# Substitutions in a minibinder against pyridoxamine 5'-phosphate oxidase

The starting design was a 71-residue minibinder that set its first and third helices, and the loop leading into helix 3, against pyridoxamine 5'-phosphate oxidase from Mycobacteriaceae. All structures and binding outcomes here were computed, and none was measured.

Target sequence: MTSPTYAEVLRDIRRQHFAVLSTSDTTGTTASAGVTYNLGRSGATIYVMTRRHLQKARNIAVNPEVSMVIPIPRKLLWGLPPATIQLRGHAKVVDSADIEARGVFSGFWLGRQILTSYEQLRNQGETRICFLRIDLDPLIRTYMVGTPMWQTRSRMEAGSATVVRPGDQGPAVM

Starting binder sequence: SEAEELLGFLSTLISTYKANGSPNLGKAEKLYDLVANPDKELNEDDFDFPEDYDDDFTELAYLVVKQMKNQ

Modelled complex:
């Protein structure tokens, strides 16, 4: 039994493109919504495509703190809690023409289809499409990632892990 | 294939919506059926996305399926 490594967790984040994004306004009223995302090349950013008038974008405009839960599909595991990756970060609304955001979203097949559909909507007069750029906190929590099946029912706390994105070499130790 | 990738994505969405009781399950299932059955025509009246609807993932999936059906 071992906790997942950062590299393993990052690989799982790159394989998924659906998440539940949670946002709040300045009064603490929260909203959660399903989103399509892709991870940036560095692993430190996520881009989401949405529309400016929706609650998640309006919340981010006044409160940049967000969290995301990425469900990891489990075949043949009905009746057990799904594996998840839990992220936090700070988000901002980014224009739909942003080069980095479009480049990241073009990195997966569904993202390329969404971008094509977005161009058709823009040509038809849609003006509210945007990206959300989420700068990820380096601390990532996981649940049931890397946990053996035989422990799942009896040790729910044992399924929790924390990994940290490497940010620097850290202080030298003598 | 591209259709198989979209079916896989929609299958994950359906499983998630079943687990959390989402009111969007029906739309996700209809989209899956449209992709799985290339001869089925898209009926746009089956899909209503109100202006304040905060689940734009299902709407984006609809737009992708609509594009595929128009090709």
């Amino acid at each position: 039994m071992t906790s997942p490594t950062y590299a393993e967790v990052l690989r799982d984040i790159r394989r998924q493109h659906f998440a539940v994004l949670s946002t709040s306004d300045t009064t603490g009223t929260t909203a959660s919504a399903g989103v399509t995302y892709n991870l940036g090349r560095s692993g430190a950013t996520i881009y989401v495509m949405t529309r400016r008038h929706l609650q998640k974008a309006r919340n981010i405009a006044v409160n940049p703190e967000v969290s995301m839960v990425i469900p990891i599909p489990r075949k043949l595991l009905w009746g057990l809690p799904p594996a998840t990756i839990q992220l936090r970060g700070h988000a901002k609304v980014v224009d739909s023409a942003d080069i980095e955001a479009r480049g990241v979203f073009s990195g997966f097949w569904l993202g390329r289809q969404i971008l094509t559909s977005y161009e058709q909507l823009r040509n038809q007069g849609e003006t509210r499409i945007c990206f959300l750029r989420i700068d990820l906190d380096p601390l990532i929590r996981t649940y049931m990632v890397g946990t053996p099946m035989w422990q799942t029912r009896s040790r729910m706390e044992a399924g929790s892990a924390t990994v940290v994105r490497p940010g620097d070499q850290g202080p030298a130790v003598m | 294939s591209e259709a198989e990738e979209l079916l896989g994505f929609l299958s994950t969405l359906i499983s998630t919506y079943k687990a959390n009781g989402s009111p969007n399950l029906g739309k996700a299932e209809k989209l899956y059926d449209l992709v799985a059955n290339p001869d089925k025509e898209l009926n746009e009246d089956d899909f209503d996305f109100p202006e304040d609807y905060d689940d734009d993932f299902t709407e984006l999936a609809y737009l992708v399926v609509k594009q595929m059906k128009n090709q």

On helix 1, Glu2 and Leu6 lay against the target's Trp109, while Phe9, Leu13 and Thr16 gathered around the target's Phe18. An acidic stretch of the binder met basic side chains on the target: Glu51 paired with Arg128, Asp54 and Asp56 with Lys56, and Glu59 with Arg51. Along helix 3, Phe57 rested on the target's strands, and Leu60, Leu63, Val64 and Gln67 followed its helical surface from Leu110 to Leu121.

Each step was compared with the parent sequence, meaning the best design up to that point, and only improvements were carried forward.

## 1. Phe57 to Tyr

The Phe57 to Tyr mutant was predicted to bind about as well as the parent sequence. The ring kept its place against the target's Phe18, Val35 and Thr36 and also reached Gly34. The added hydroxyl found no hydrogen-bond partner on the target, which may be why it earned nothing. Phenylalanine stayed.

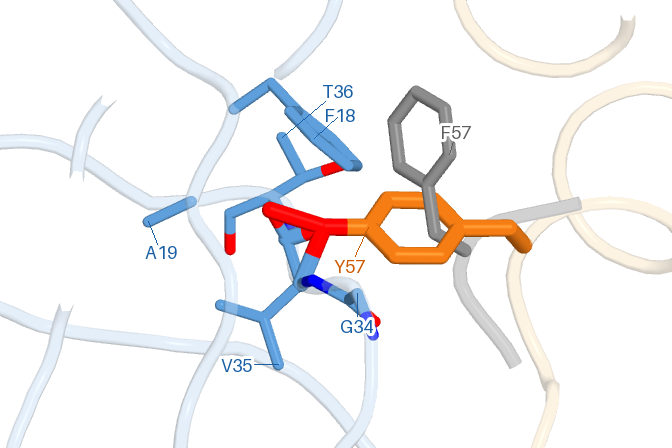
Phe57 to Tyr, with the old side chain in gray, the new one in orange, and target residues including Phe18, Gly34, Val35 and Thr36 in blue. Each close-up shows one of several predicted models, with close polar atoms joined by dashes; the text goes by what most predictions agree on, which may be fewer bonds.

## 2. Glu51 to Asn

From what the model said, Glu51 to Asn likely had no effect on binding. The backbone hydrogen bond to the target's His53 survived, and the salt bridge to its Arg128 became a hydrogen bond. Elsewhere, binder Thr12 came against target Pro71. A neutral amide seemed an adequate stand-in for the acid, but offered no advantage.

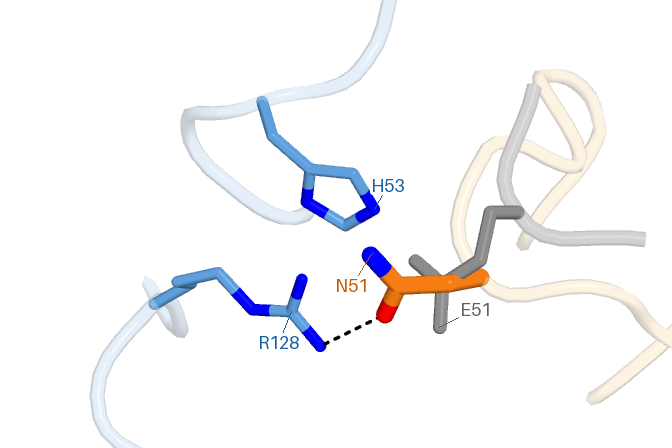
Glu51 to Asn beside the target's His53 and Arg128.

## 3. Gln67 to Asp

Changing Gln67 to Asp left the computed affinity about where it was. Glutamine had hydrogen-bonded to the target's Ser117, whereas the shorter aspartate only grazed Ser117 and Gln120. That bond, near the end of helix 3, was apparently worth little.

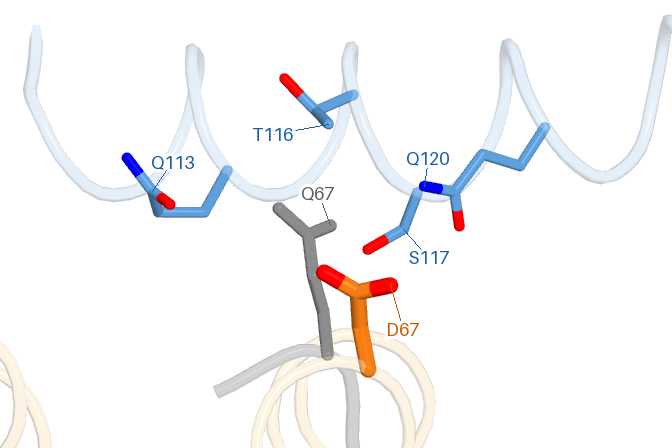
Gln67 to Asp with the target's Gln113, Thr116, Ser117 and Gln120.

## 4. Glu2 to Gly

The Glu2 to Gly mutant was expected to bind more avidly than the parent sequence. Glutamate had lain against the target's Trp109 and hydrogen-bonded to it, while glycine hardly reached the ring. Lost contacts do not explain a gain, though the glutamate may have carried some cost that outweighed its bond. Gly2 entered the parent sequence.

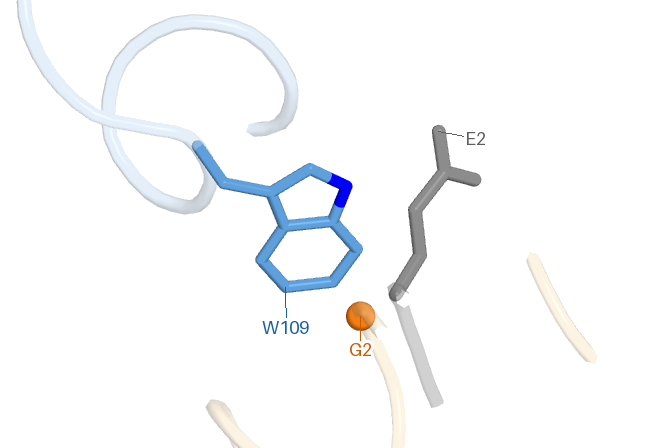
Glu2 to Gly next to the target's Trp109.

## 5. Glu5 to Met

According to the model, Glu5 to Met probably made no difference to binding. Both side chains leaned on the target's Trp109. A thioether is usually a good neighbor for an indole, but the methylenes of glutamate may already have supplied what packing was available. Glu5 was retained.

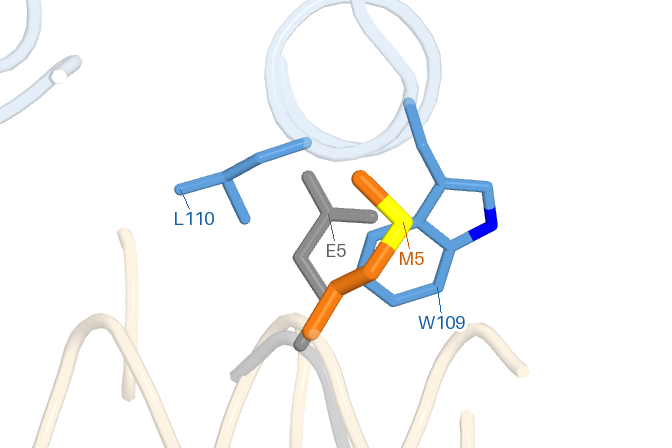
Glu5 to Met near the target's Trp109 and Leu110.

## 6. Asp54 to Leu

The effect of Asp54 to Leu was to lower the predicted affinity. This loop aspartate had hydrogen-bonded to the backbone of the target's Gln55 and Lys56 and formed a salt bridge with Lys56. Leucine, whose side chain can do neither, merely brushed the target's Leu54 and Gln55. A new contact between binder Gln67 and target Thr116 evidently did not make up for the lost polar anchor, and the aspartate stayed.

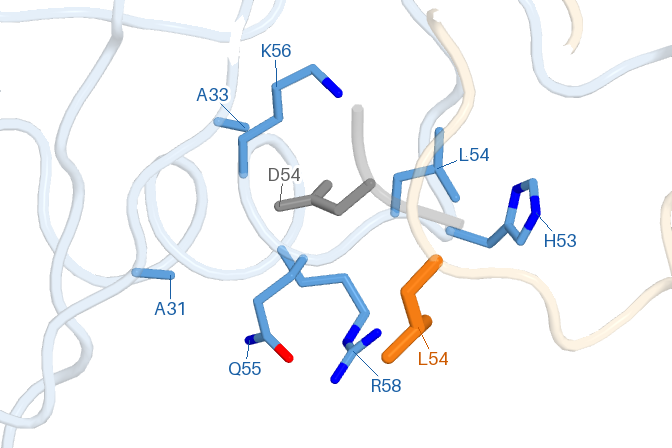
Asp54 to Leu among target residues including His53, Leu54, Gln55 and Lys56.

## 7. Asp56 to Tyr

The Asp56 to Tyr mutant was predicted to bind far less avidly than the parent sequence. Aspartate had tied helix 3 to the target through a hydrogen bond to Thr50, a salt bridge with Lys56 and a main-chain hydrogen bond with Gly34. With tyrosine, the binder could not be placed reliably, so there were no new contacts to interpret. I suspect that a bulky neutral ring could neither fit this site nor replace the charge. The substitution was dropped.

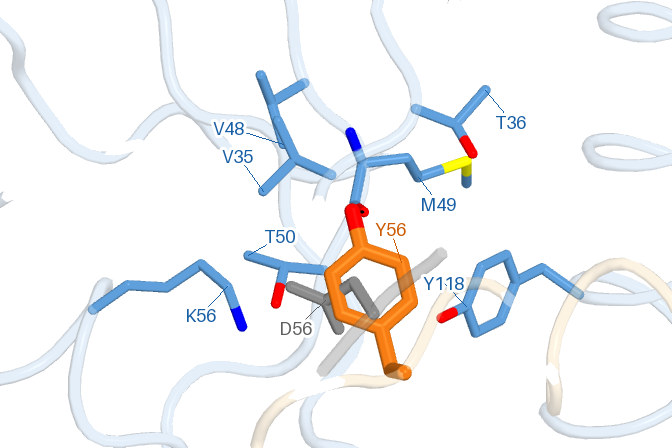
Asp56 to Tyr with target residues including Val35, Thr36, Met49, Thr50 and Lys56.

## 8. Leu60 to Gln

By the model's account, Leu60 to Gln likely enhanced binding by a large margin. Leucine had sat against the target's Ile114 and Tyr118. Glutamine preserved that packing and added hydrogen bonds to the target's Thr36, Tyr118 and the backbone of Met49. Binder Asp55 also settled against target Gly34.

The site had looked hydrophobic from leucine's contacts, yet it held polar groups that a hydrocarbon could not satisfy. An amide both donates and accepts hydrogen bonds, which plausibly accounted for the gain. Gln60 joined Gly2 in the parent sequence.

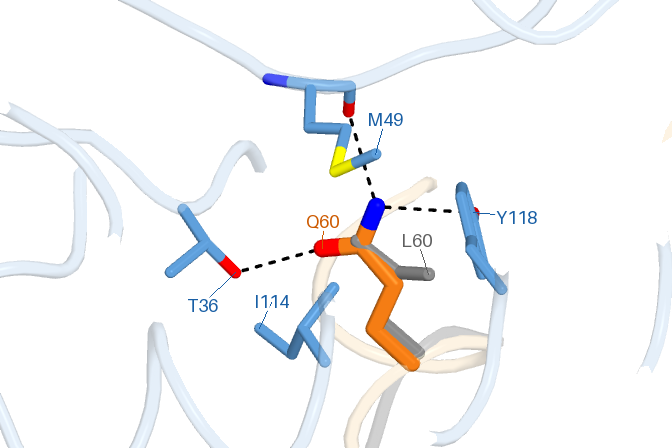
Leu60 to Gln amid the target's Thr36, Met49, Ile114 and Tyr118.

## 9. Asn20 to Met

Asn20 to Met kept the modelled affinity essentially unchanged. Asparagine had made no persistent contact with the target, and methionine reached its Val20. Meanwhile, packing was lost between binder Asp54 and target Lys56, and between binder Asp55 and target Gly34. The changes may have cancelled, or each may have been minor. Asn20 stayed.

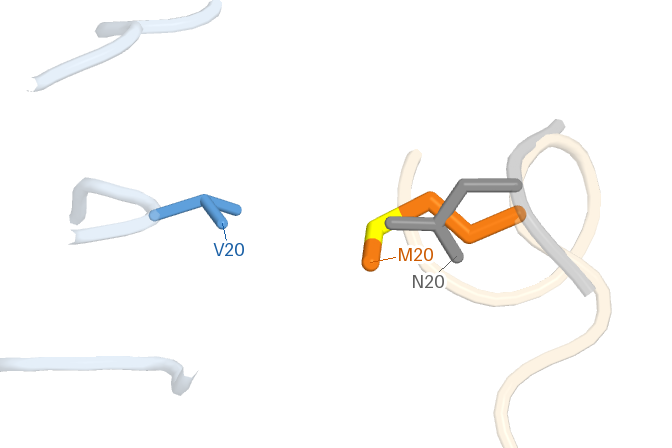
Asn20 to Met beside the target's Val20.

## 10. Leu13 to Phe

The Leu13 to Phe mutant was expected to bind less avidly than the parent sequence. The new ring still met the target's Phe18, but its neighbors rearranged. Binder Thr16 lost Phe18, binder Phe9 exchanged target Leu110 for Gln16, and binder Leu6 picked up Leu110. In the loop, Asp54 no longer lay against target Lys56. I read this as a side chain too large for the space between helix 1 and Phe18. It was not kept.

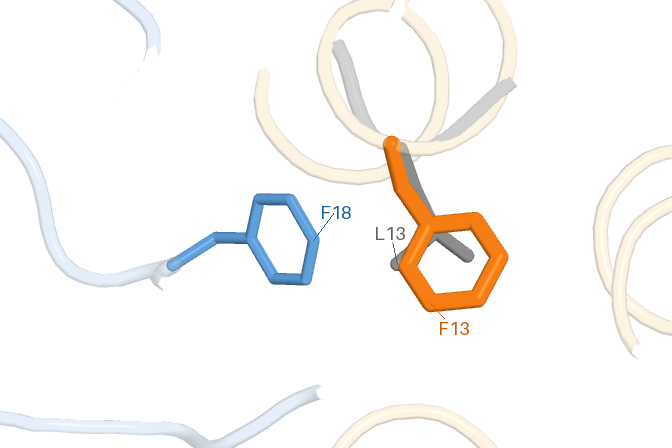
Leu13 to Phe with the target's Phe18.

## 11. Glu51 to Arg

The model suggested that Glu51 to Arg had little effect on binding. The salt bridge with the target's Arg128 gave way to neighboring positive charges, but the new arginine kept the backbone hydrogen bond to target His53 and also lay against that residue. Binder Asp54 and Asp55 lost some contact with target Lys56 and Gly34, respectively. Tolerance of a charge reversal implied that this salt bridge contributed little. Glu51 remained.

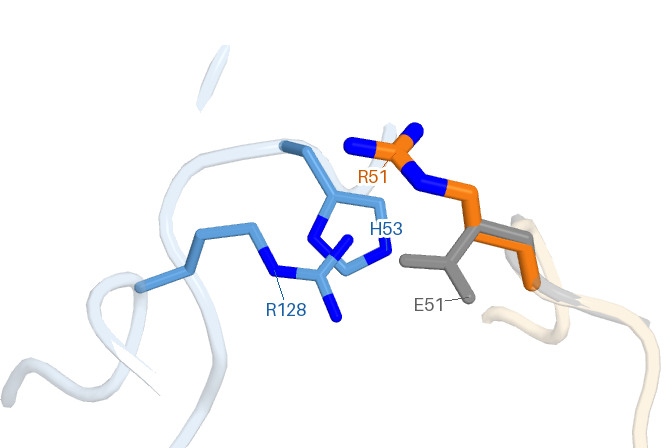
Glu51 to Arg near the target's His53 and Arg128.

## 12. Gly2 to Arg

With Gly2 to Arg, the predicted affinity held steady. Arginine restored packing against the target's Trp109, which glycine had scarcely reached, while binder Asp54 lost its packing against target Lys56. Since a long side chain did as well as none, the earlier gain here probably came from removing glutamate and owed little to glycine's size. Gly2 stayed.

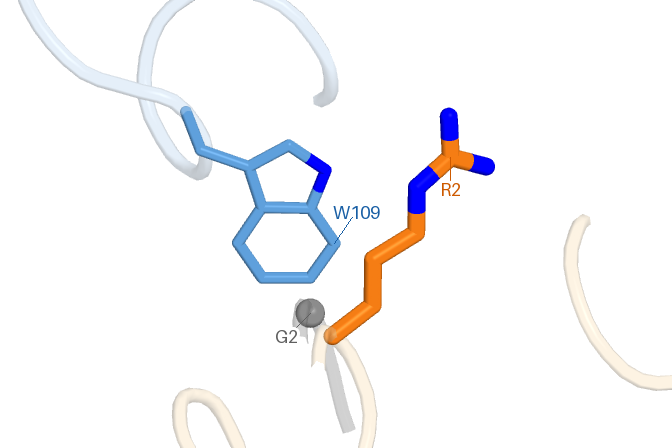
Gly2 to Arg beside the target's Trp109.

## 13. Gln67 to Glu

The Gln67 to Glu mutant was predicted to bind much as the parent sequence did. Glutamate gave up the hydrogen bond to the target's Ser117 and only skimmed Gln120. Binder Asp54 and Asp55 also lost packing against target Lys56 and Gly34. As with aspartate, the Ser117 bond appeared dispensable, and an acid brought no benefit.

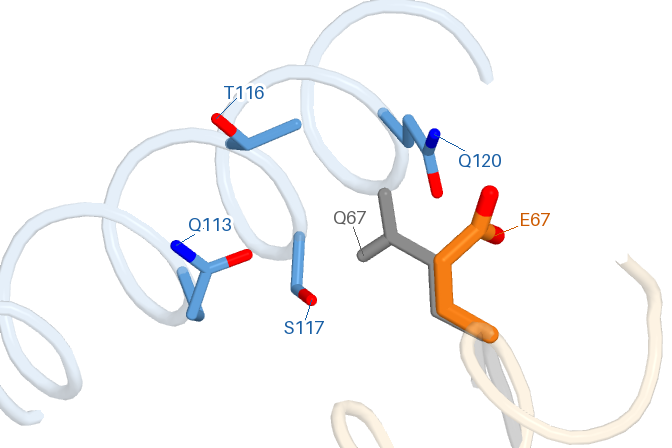
Gln67 to Glu with the target's Gln113, Thr116, Ser117 and Gln120.

## 14. Leu13 to Ala

From what the model said, Leu13 to Ala likely enhanced binding. A methyl group was enough to maintain contact with the target's Phe18. Binder Leu6, Phe9 and Gln67 gained packing against target Leu110, Gln16 and Ser117, respectively, while binder Glu5 left target Trp109 and binder Phe57 left target Thr36 and Leu110.

Together with the phenylalanine result, this suggested that less bulk here let helix 1 seat more comfortably. Ala13 was carried forward with Gly2 and Gln60.

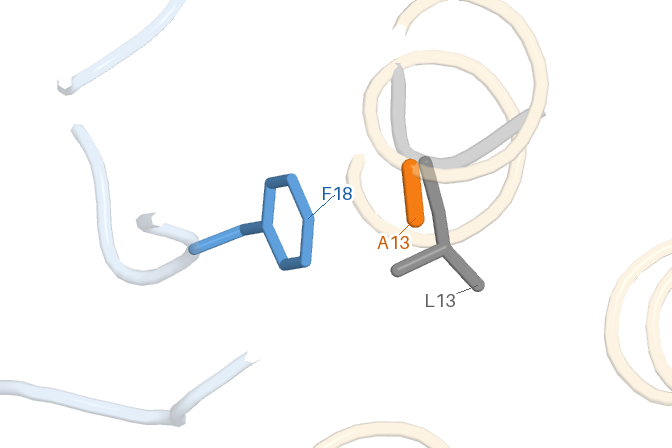
Leu13 to Ala next to the target's Phe18.

## 15. Ala13 to Ser

Changing Ala13 to Ser made no appreciable difference to the computed affinity. Serine touched the target's Phe18 as alanine had, and no other contacts shifted. Small size seemed to matter more than hydrophobicity at this position. Alanine was retained.

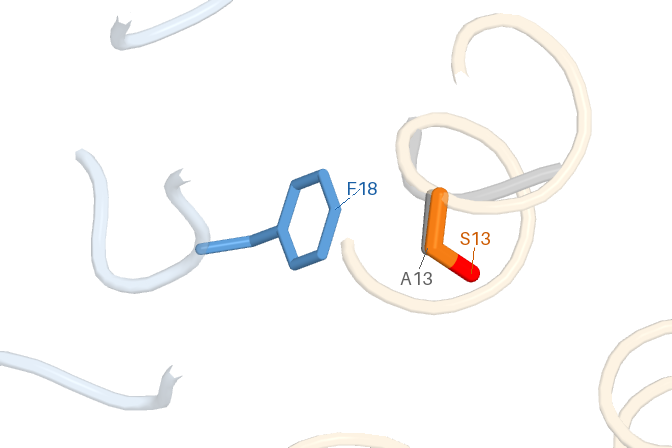
Ala13 to Ser beside the target's Phe18.

## 16. Phe9 to His

The Phe9 to His mutant was expected to bind about as avidly as the parent sequence. Phenylalanine had rested on the target's Gln16 and His17, and histidine rested on His17 and Leu110. Binder Glu5 regained target Trp109 and hydrogen-bonded to the backbone of Leu110. This partly polar surface apparently accepted either ring, and Phe9 stayed.

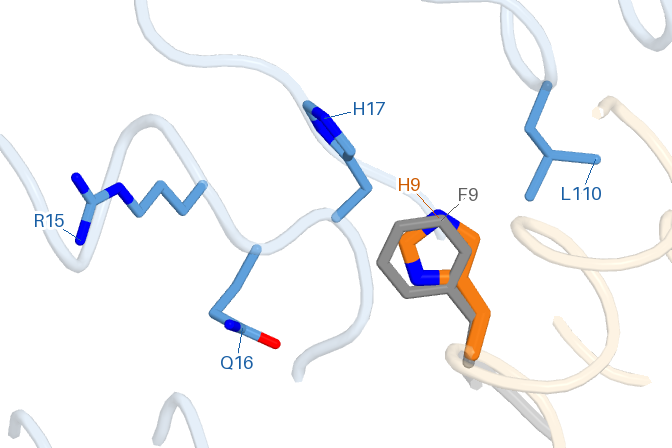
Phe9 to His among the target's Arg15, Gln16, His17 and Leu110.

## 17. Leu63 to Gln

Judging by the model, Leu63 to Gln likely left binding as it was. Leucine's packing against the target's Ser117 and Tyr118 dwindled to a glancing contact. Perhaps in compensation, binder Glu59 met Tyr118 and hydrogen-bonded to it, and binder Glu5 returned to target Trp109. Unlike the glutamine at position 60, this one found no hydrogen bonds to the target, and it was not adopted.

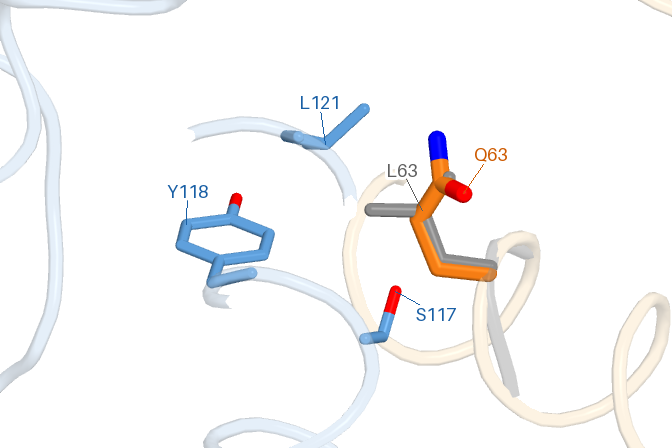
Leu63 to Gln with the target's Ser117, Tyr118 and Leu121.

## 18. Phe57 to Met

Phe57 to Met left the predicted affinity about the same. Methionine reproduced the packing against the target's Phe18, Gly34 and Val35, along with the main-chain hydrogen bond to Gly34. Binder Phe9 traded target Gln16 for Phe18, and binder Glu5 engaged target Trp109 and the backbone of Leu110. A flexible hydrophobic side chain seemed to serve as well as a ring. Phe57 stayed.

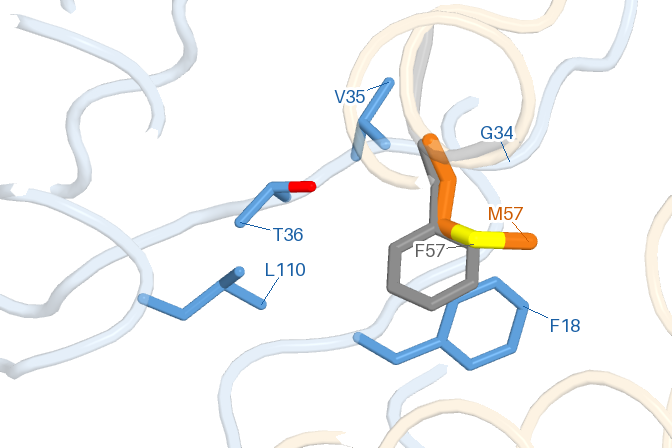
Phe57 to Met among the target's Phe18, Gly34, Val35, Thr36 and Leu110.

## The final design and what the target wants

The best design combined Glu2 to Gly, Leu13 to Ala and Leu60 to Gln. It was predicted to bind far better than the starting design, and its interface was modelled with confidence.

Final binder sequence: SGAEELLGFLSTAISTYKANGSPNLGKAEKLYDLVANPDKELNEDDFDFPEDYDDDFTEQAYLVVKQMKNQ

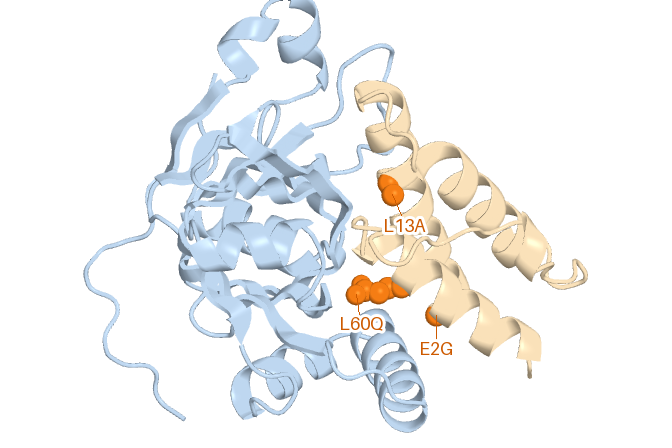
The whole final complex, with the target in pale blue, the binder in pale orange and the side chains that differ from the start as orange spheres.

The predictions favored an interface centered on polar contacts from the binder's loop and the early part of helix 3. Aspartates at 54 and 56 suited the site around the target's Thr50, Gln55 and Lys56. Glutamine at 60 gave the largest predicted gain, hydrogen-bonding to the target's Thr36, Met49 and Tyr118 while keeping leucine's packing. Around the target's Phe18, the preference was for a small residue at binder position 13, alanine or serine, while phenylalanine, tyrosine and methionine all supplied the largely nonpolar bulk at 57.

The rest was more forgiving. Binder positions 5, 9, 20, 51, 63 and 67 accepted the substitutions tried without improving, and glycine and arginine served equally at 2, so a contact in the structure was not always one that mattered. The predictions argued against glutamate at 2, a large side chain at 13, and trading the aspartate at 54 or, above all, at 56 for a bulky uncharged residue.